# Tuning a minibinder against a DUF424 family protein

The binder covered a stretch of β-strands and loops on a DUF424 family protein from a Candidatus Woesearchaeota archaeon. This surface combined aromatic and aliphatic side chains with exposed backbone and an acidic tail. Every structure and binding outcome here was computed, and none was measured.

Target sequence: MIVKEHRHPDGKIVLAVCDSDLVGKKFEEGDKQLNLASSFYKGSEQEDLTVGDMMRNSDSVSIVGPKAIQLGLNEGIIEQESILTIAGIPYATTPLEKDI

Starting binder, a helical protein of 76 residues: SKKKFLKLILKYSKSFLKLLLVQFFITFGGDEEDARKFLSGYDENTLKKEVASFINDDEKEIKKIKKKFKKFIKKR

Structure prediction before any mutation:
Amino acid sequence: MIVKEHRHPDGKIVLAVCDSDLVGKKFEEGDKQLNLASSFYKGSEQEDLTVGDMMRNSDSVSIVGPKAIQLGLNEGIIEQESILTIAGIPYATTPLEKDI
Amino acid sequence: SKKKFLKLILKYSKSFLKLLLVQFFITFGGDEEDARKFLSGYDENTLKKEVASFINDDEKEIKKIKKKFKKFIKKR
């Protein structure tokens, strides 16, 4: 799947994760959208184990697509109730709790 | 738990709060720049309230700010 680390100057990380076959596409439903052609999702291909480690190291995630969402659930990064849908595409955006 | 996330939000910088909200707002329409411009006019406490609203799925508050954002992007 395609991932991009967005590093904030204070050291915090927002991770964008998207199914590889969805990157570059745009989906609309009513007055909602998923613009996966955005530079926010324009990252690099990574294997699932690497993506799982990157999620655990992040302060927030933006996860799009059925494969990426399933990985987020399997890793305990997101919960079922955090998952929303636009045009049949599942996505989740949530801050993460890190050990402090 | 949602309580732990709400406590973490209190420690976030204004710029990080804006980054989180941009991710929620871009699903309402417009682009990332529209969301950043809209959010630039808000103080830190309001930004914290809105992040908390999205985490708690406070539908009434989300509808309020969504309407304000949609009016804003119509002006561009």
């Amino acid at each position: 799947m395609i991932v991009k680390e967005h590093r904030h100057p204070d050291g915090k990380i927002v991770l964008a994760v998207c199914d590889s076959d969805l990157v570059g596409k745009k989906f609309e439903e009513g007055d909602k959208q998923l613009n996966l052609a955005s530079s926010f999702y324009k990252g690099s291909e990574q294997e699932d184990l690497t993506v799982g480690d990157m999620m655990r190291n992040s302060d927030s995630v933006s996860i799009v697509g059925p494969k990426a969402i399933q990985l987020g659930l399997n890793e305990g990064i997101i919960e079922q109730e955090s998952i929303l849908t636009i045009a049949g595409i599942p996505y989740a955006t949530t801050p993460l709790e890190k050990d402090i | 738990s949602k309580k732990k996330f709400l406590k973490l939000i209190l420690k976030y910088s204004k710029s990080f709060l804006k980054l989180l909200l941009v991710q929620f707002f871009i699903t309402f329409g417009g682009d990332e720049e529209d969301a950043r411009k809209f959010l630039s006019g808000y103080d830190e406490n309001t930004l914290k309230k809105e992040v908390a609203s999205f985490i708690n799925d406070d539908e009434k508050e989300i509808k309020k700010i969504k309407k304000k954002f949609k009016k804003f992007i119509k002006k561009r």

Each mutant was made from the running best and compared with it. Mutated residues always belong to the binder, and the residues they contact belong to the target.

## 1. Tyr12 to Trp

Tyr12, in the loop after helix 1, rested against the target's Lys12. With Trp there, computed binding went up, and the mutation was kept. The new ring lay against Pro95, while the binder's Ser15 settled against His8. The larger indole probably reached a nonpolar surface that tyrosine had missed.

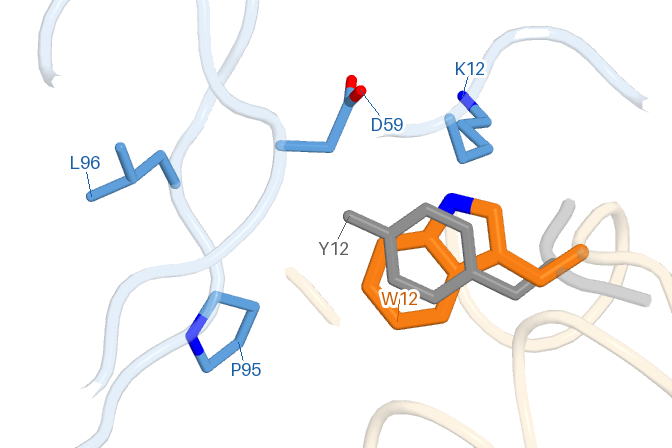
Tyr12 to Trp near target Lys12, Asp59 and Pro95, with the old side chain gray, the new one orange and target residues blue. Here and below, any dashes link polar atoms that lie close in one sampled model; some don't hold up in repeat predictions, and the text doesn't count them.

## 2. Lys2 to Arg, Glu32 to Gln

Lys2 in helix 1 had no lasting contact. Glu32 in helix 3 leaned on Phe40 and hydrogen-bonded to its backbone and to Ser39. This mutant was expected to be a weaker binder and was dropped.

Arg2 stayed free. Gln32 lost the bond to the Phe40 backbone, and the binder's Ile26 and Gly30 lost theirs to Gln33. A neutral amide may have been a poorer acceptor here than a carboxylate.

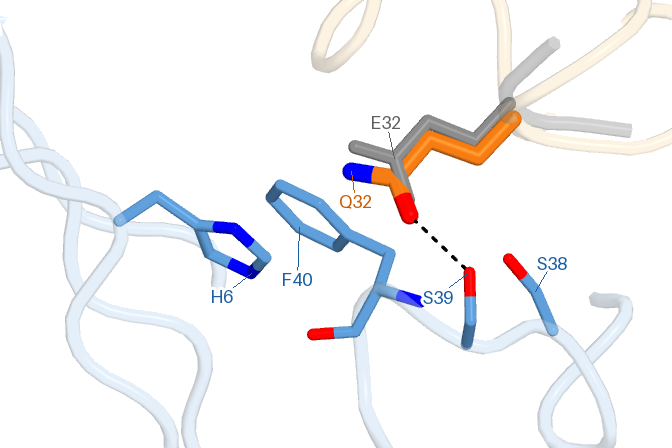
Glu32 to Gln beside target Ser38, Ser39 and Phe40.

## 3. Phe5 to Lys, Val22 to Thr, Gln23 to Ala, Ile26 to Val

Phe5 in helix 1 covered Pro95, Leu96 and Glu97. In helix 2, Val22 had no steady partner, Gln23 touched Val14, Phe40 and Thr93 and hydrogen-bonded to Ser60, and Ile26 met Phe40, Tyr41 and, through its backbone, Gln33. Computed binding rose, and all four mutations were carried forward.

Lys5 hydrogen-bonded to Thr94, Thr22 and Ala23 met Phe40, and Val26 touched Leu34 and Tyr41. Smaller side chains may have let helix 2 settle differently, though no single mutation could be credited.

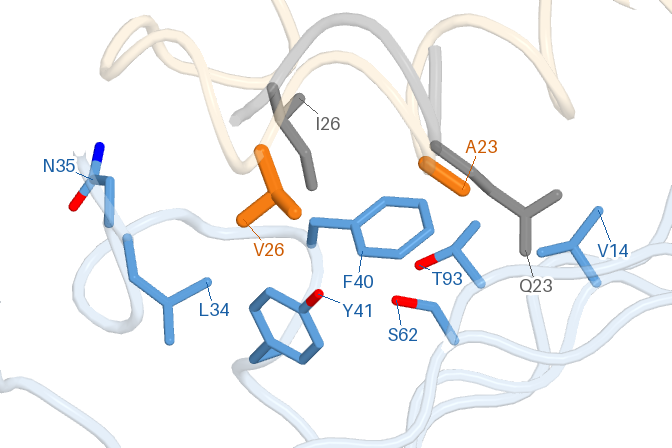
Gln23 to Ala and Ile26 to Val among target Leu34, Phe40, Tyr41 and Thr93.

## 4. Leu20 to Phe, Phe28 to Ala

In helix 2, Leu20 only grazed Val14, Ser60 and Pro95, and Phe28 brushed Gln33. The result was expected to be a stronger binder and became the running best.

Phe20 pressed against Ser60, Thr93, Thr94 and Pro95, whereas Ala28 remained marginal. The aromatic ring plausibly filled space that leucine had left open, although it was not tested alone.

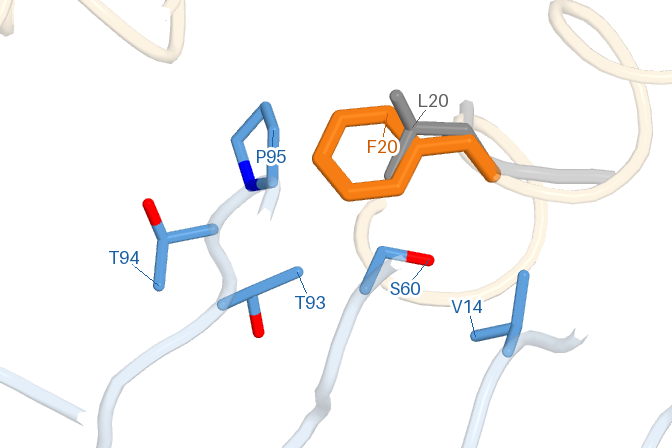
Leu20 to Phe near target Ser60, Thr93, Thr94 and Pro95.

## 5. Lys5 to Pro, Lys75 to Ser

Lys5 now formed a salt bridge with Glu79, hydrogen-bonded to Ser82 and Thr94, and lay along Pro95 and Glu97. Lys75 in helix 5 had no steady contact. Computed binding went down, so both lysines stayed.

Pro5 retained only Pro95, and the binder's Ser1 and Lys4 lost hold of Glu97. Proline could not supply lysine's polar bonds and may also have distorted helix 1.

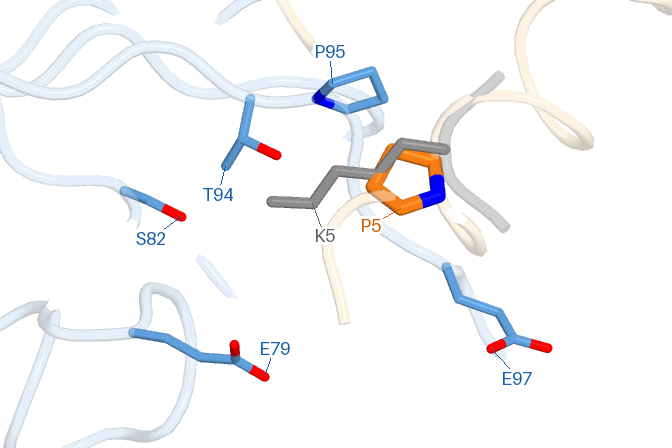
Lys5 to Pro near target Glu79, Ser82, Thr94 and Glu97.

## 6. Phe16 to Arg, Phe20 to Leu, Ile55 to Asp

Phe16 in helix 2 nestled among His8, Lys12, Ile13, Val14 and Asp59. Phe20 covered Ser60 and Thr93 through Pro95, and Ile55 in helix 4 also touched Pro95. Computed binding fell sharply, and the mutant was discarded.

It could not be placed reliably on the target. Leu20 had been tolerated earlier, so the likelier cause was putting charges where Phe16 and Ile55 had made nonpolar contacts.

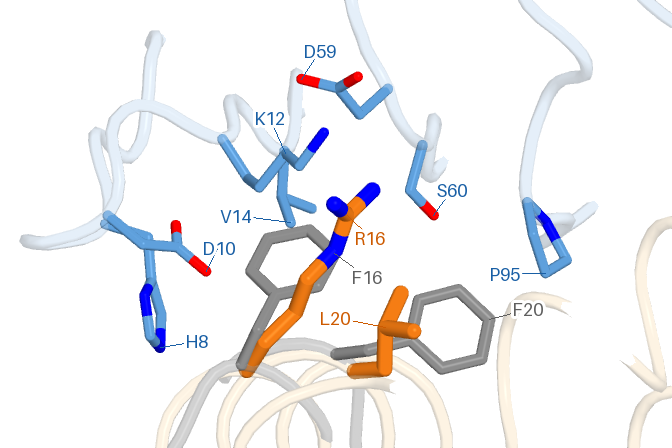
Phe16 to Arg and Phe20 to Leu with target His8, Val14, Ser60 and Pro95.

## 7. Thr27 to Leu, Asp31 to Glu

Thr27 in helix 2 touched Leu34 and Tyr41 and shared a backbone hydrogen bond with Asn35. The binder's Asp31, in the following loop, skimmed Ser38. Computed binding was essentially unchanged, and neither mutation was kept.

Leu27 additionally reached Tyr91, and Glu31 leaned on Ser38. The binder's Val26 traded Ser38 for a backbone bond to Asn35. These added contacts brought no net benefit.

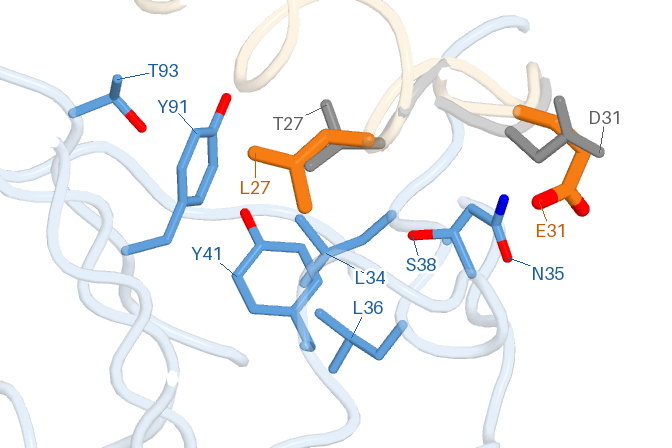
Thr27 to Leu and Asp31 to Glu near target Leu34, Ser38, Tyr41 and Tyr91.

## 8. Leu8 to Ile, Thr27 to Leu

Leu8 in helix 1 lightly brushed Leu96, Glu97 and Lys98, while Thr27 still contacted Leu34, Asn35 and Tyr41. This pairing was expected to be a stronger binder, and both mutations were adopted.

Ile8 sat against Glu97, the binder's Ile9 reached Pro95, and Leu27 again met Tyr91. Since Leu27 had brought no gain alongside Glu31, either Ile8 supplied the improvement or Glu31 had masked a benefit.

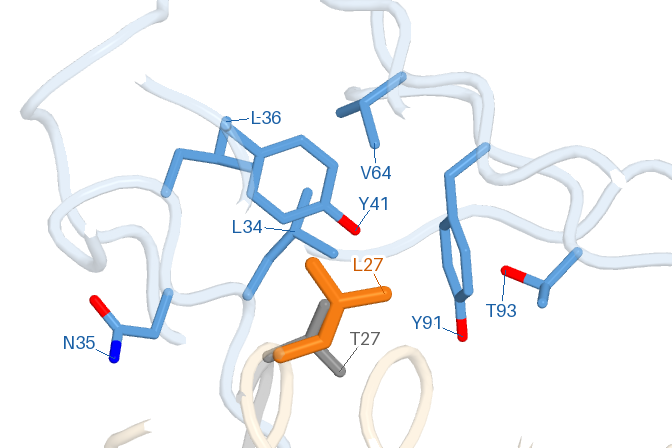
Thr27 to Leu among target Leu34, Tyr41 and Tyr91.

## 9. Lys4 to Arg, Ile73 to Ala

Lys4 in helix 1 lay against Glu97, and Ile73 in helix 5 had no steady target contact. The mutant was expected to be a much weaker binder and was rejected.

Arg4 kept Glu97 and added a salt bridge to Asp99, so the contacts did not explain the loss. Ala73 may have weakened the binder's own packing.

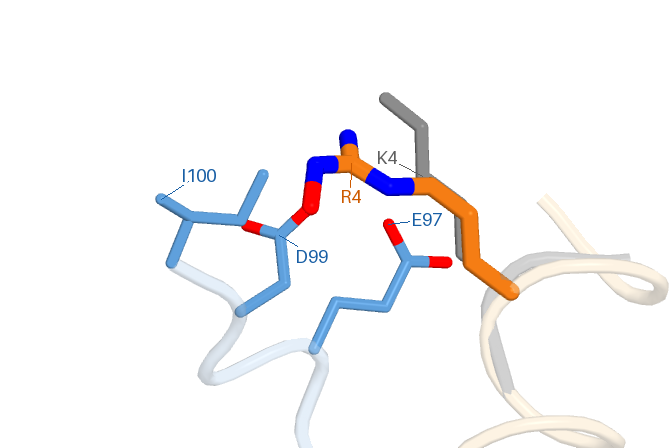
Lys4 to Arg beside target Glu97, Asp99 and Ile100.

## 10. Lys11 to Leu, Leu19 to Phe

Lys11 in helix 1 had no regular partner, while Leu19 in helix 2 touched His6, His8 and Val14. Computed binding dropped steeply, leaving the running best in place.

Leu11 found Ile100 and Phe19 added Arg7, but the binder's Ile9, Ser15 and Phe16 lost contact with Pro95, His8 and Ile13, respectively. The bulkier ring may have displaced its neighbors, though Leu11 could also have contributed.

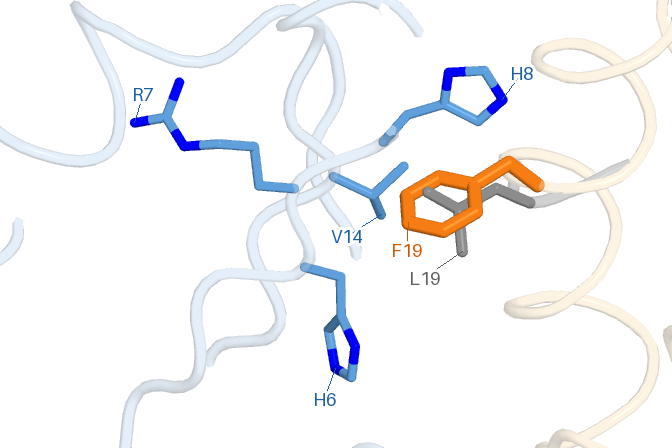
Leu19 to Phe against target His6, Arg7, His8 and Val14.

## 11. Ser53 to Ala, Glu59 to Gln, Ile73 to Ala

Neither Ser53 in helix 4 nor Glu59 and Ile73 in helix 5 steadily touched the target. Computed binding declined, and none of the mutations was retained.

Gln59 just reached Lys32 and the binder's Trp12 gained Ser60, neither of which accounted for a loss. Ala73 had now appeared in two setbacks, hinting that isoleucine supported the fold.

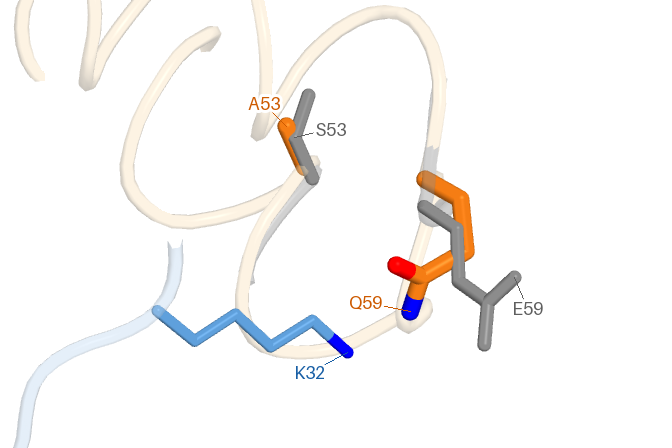
Glu59 to Gln and Ser53 to Ala, shown with target Lys32.

## 12. Phe20 to Ser, Phe24 to Ser, Val26 to Gln, Ile55 to Ser

Phe20 covered Ser60 and Thr93 through Pro95, and Phe24 in helix 2 touched Thr93. Val26 met Phe40 and bonded to Asn35 through its backbone, while Ile55 rested on Pro95. A far weaker binder was predicted, and it was set aside.

No dependable bound arrangement emerged. Making all these side chains polar probably removed too much hydrophobic surface from the interface, and perhaps from the binder's core.

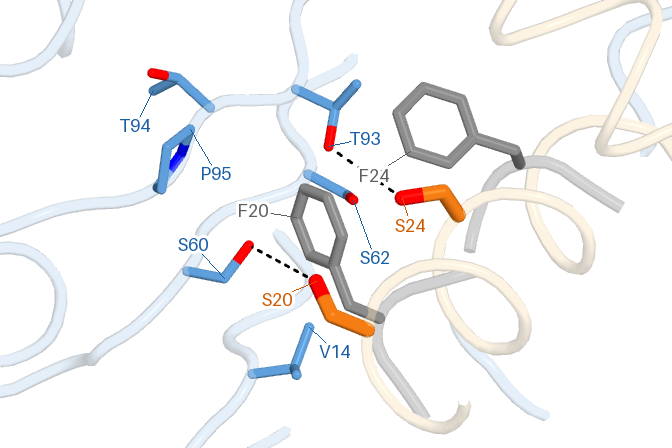
Phe20 to Ser and Phe24 to Ser with target Ser60, Thr93, Thr94 and Pro95.

## 13. Phe24 to Ile, Tyr42 to Gln

Phe24 rested on Thr93, and the loop residue Tyr42 had no lasting target contact. Computed binding held about level, so the running best stood.

Ile24 preserved the Thr93 contact and Gln42 stayed free, suggesting that position 24 did not need an aromatic ring.

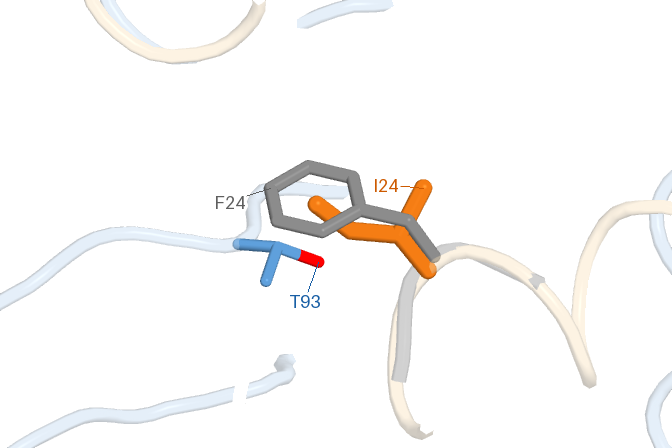
Phe24 to Ile beside target Thr93.

## 14. Lys4 to Arg, Phe24 to Ile, Ser40 to Lys

Lys4 touched Glu97, Phe24 touched Thr93, and the binder's Ser40 sat in a loop with no steady partner. Computed binding went up, and all three mutations were carried forward.

Arg4 formed salt bridges with Glu97 and Asp99, Ile24 kept Thr93, and Lys40 made no firm contact. Arginine's broad charged group seemed suited to the acidic tail, though its effect was not isolated. This also strengthened the suspicion that Ala73 had spoiled mutant 9.

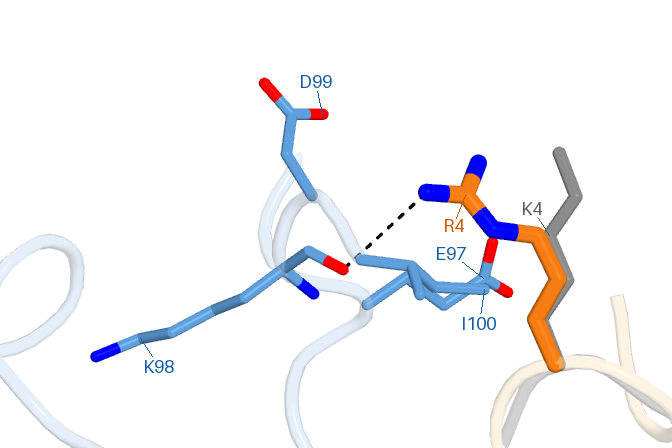
Lys4 to Arg near target Glu97, Lys98 and Asp99.

## 15. Leu19 to Phe, Ala23 to Gly, Leu27 to Tyr

Leu19 touched His6 and Val14, Ala23 met Phe40, and Leu27 lay among Leu34, Tyr41 and Tyr91 with a backbone bond to Asn35. The mutant was expected to be a much weaker binder and was not kept.

Phe19 added Arg7 and His8, while Gly23 largely let go of Phe40. Tyr27 hydrogen-bonded to Tyr41, Ser62 and Thr93 but lost the Asn35 bond, and the binder's Lys5 lost Glu79 and Glu97. The larger rings may have shifted the binder, and glycine may have loosened helix 2.

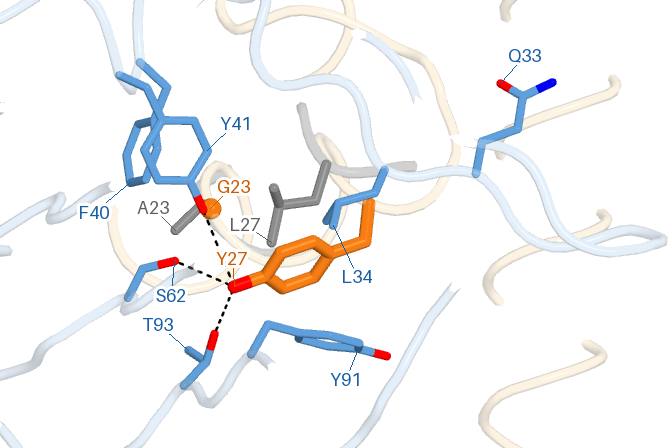
Leu27 to Tyr and Ala23 to Gly among target Phe40, Tyr41, Ser62 and Tyr91.

## 16. Lys5 to Tyr, Leu19 to Met, Ala23 to Lys, Ile55 to Ser

Lys5 engaged Glu79, Thr94, Pro95 and Glu97. Leu19 touched His6 and Val14, Ala23 touched Phe40, and Ile55 touched Pro95. Computed binding went down a long way, and the mutations were dropped.

Tyr5 lost Glu79 and Glu97. Met19 added His8, and Lys23 and Ser55 kept their predecessors' partners, but the binder's Val26 lost its Asn35 bond. The missing salt bridge and crowding at position 23 were plausible causes, which this mutant could not separate.

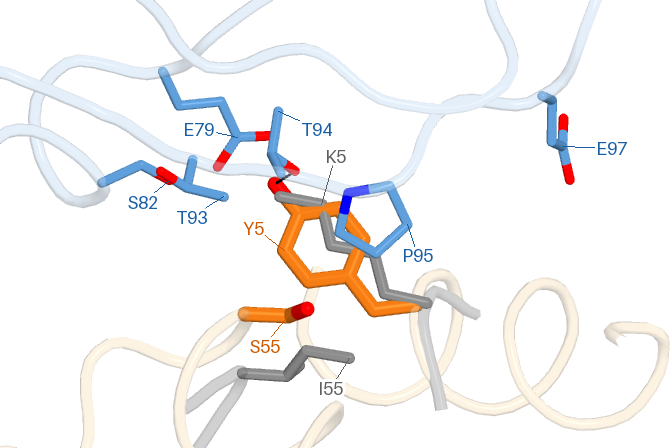
Lys5 to Tyr and Ile55 to Ser near target Glu79, Thr94, Pro95 and Glu97.

## The overall best

Mutant 14 was the overall best. It had a confidently modelled interface and was expected to be a far stronger binder than the starting design.

Final sequence: SKKRKLKIILKWSKSFLKLFLTAIFVLAGGDEEDARKFLKGYDENTLKKEVASFINDDEKEIKKIKKKFKKFIKKR

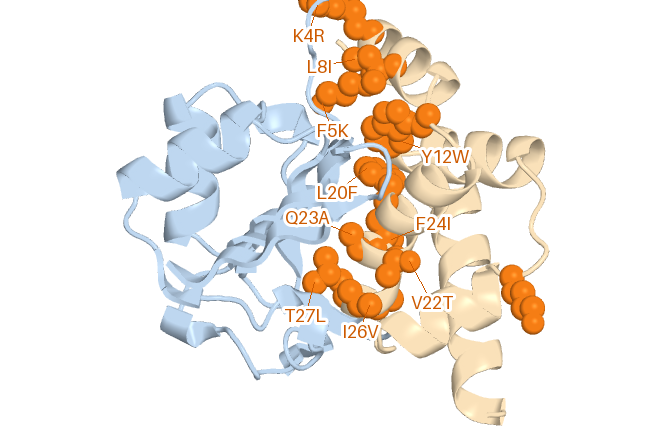
The final complex, with the target pale blue, the binder pale orange and side chains that differ from the start as orange spheres.

## What this target wants

The predictions favored a hydrophobic center built around the binder's helix 2. Aromatic Phe16 lay by the target's His8 and Val14, while Trp12 and Phe20, joined by Ile9 and Ile55, gathered around Pro95. Leucine suited position 19, and either Phe or Ile served at 24. Compact Thr22, Ala23 and Val26 faced Phe40, and Leu27 reached Leu34, Tyr41 and Tyr91.

At the edges, the predictions favored positive Arg4 and Lys5 opposite the target's Glu79, Glu97 and Asp99, with Ile8 alongside Glu97. They also favored Glu32 by Ser39 and Phe40, and backbone bonds from binder positions 26, 27 and 30 to Asn35.

Computed binding suffered in mutants that made the center polar or charged, replaced Leu19, put Gly or Lys at 23 or Tyr at 27, gave up Lys5 or Glu32, or trimmed Ile73. These mutations all came in combination, so each is a caution rather than a proven cause. Extra contacts alone did not ensure a predicted gain, especially when established ones were lost elsewhere.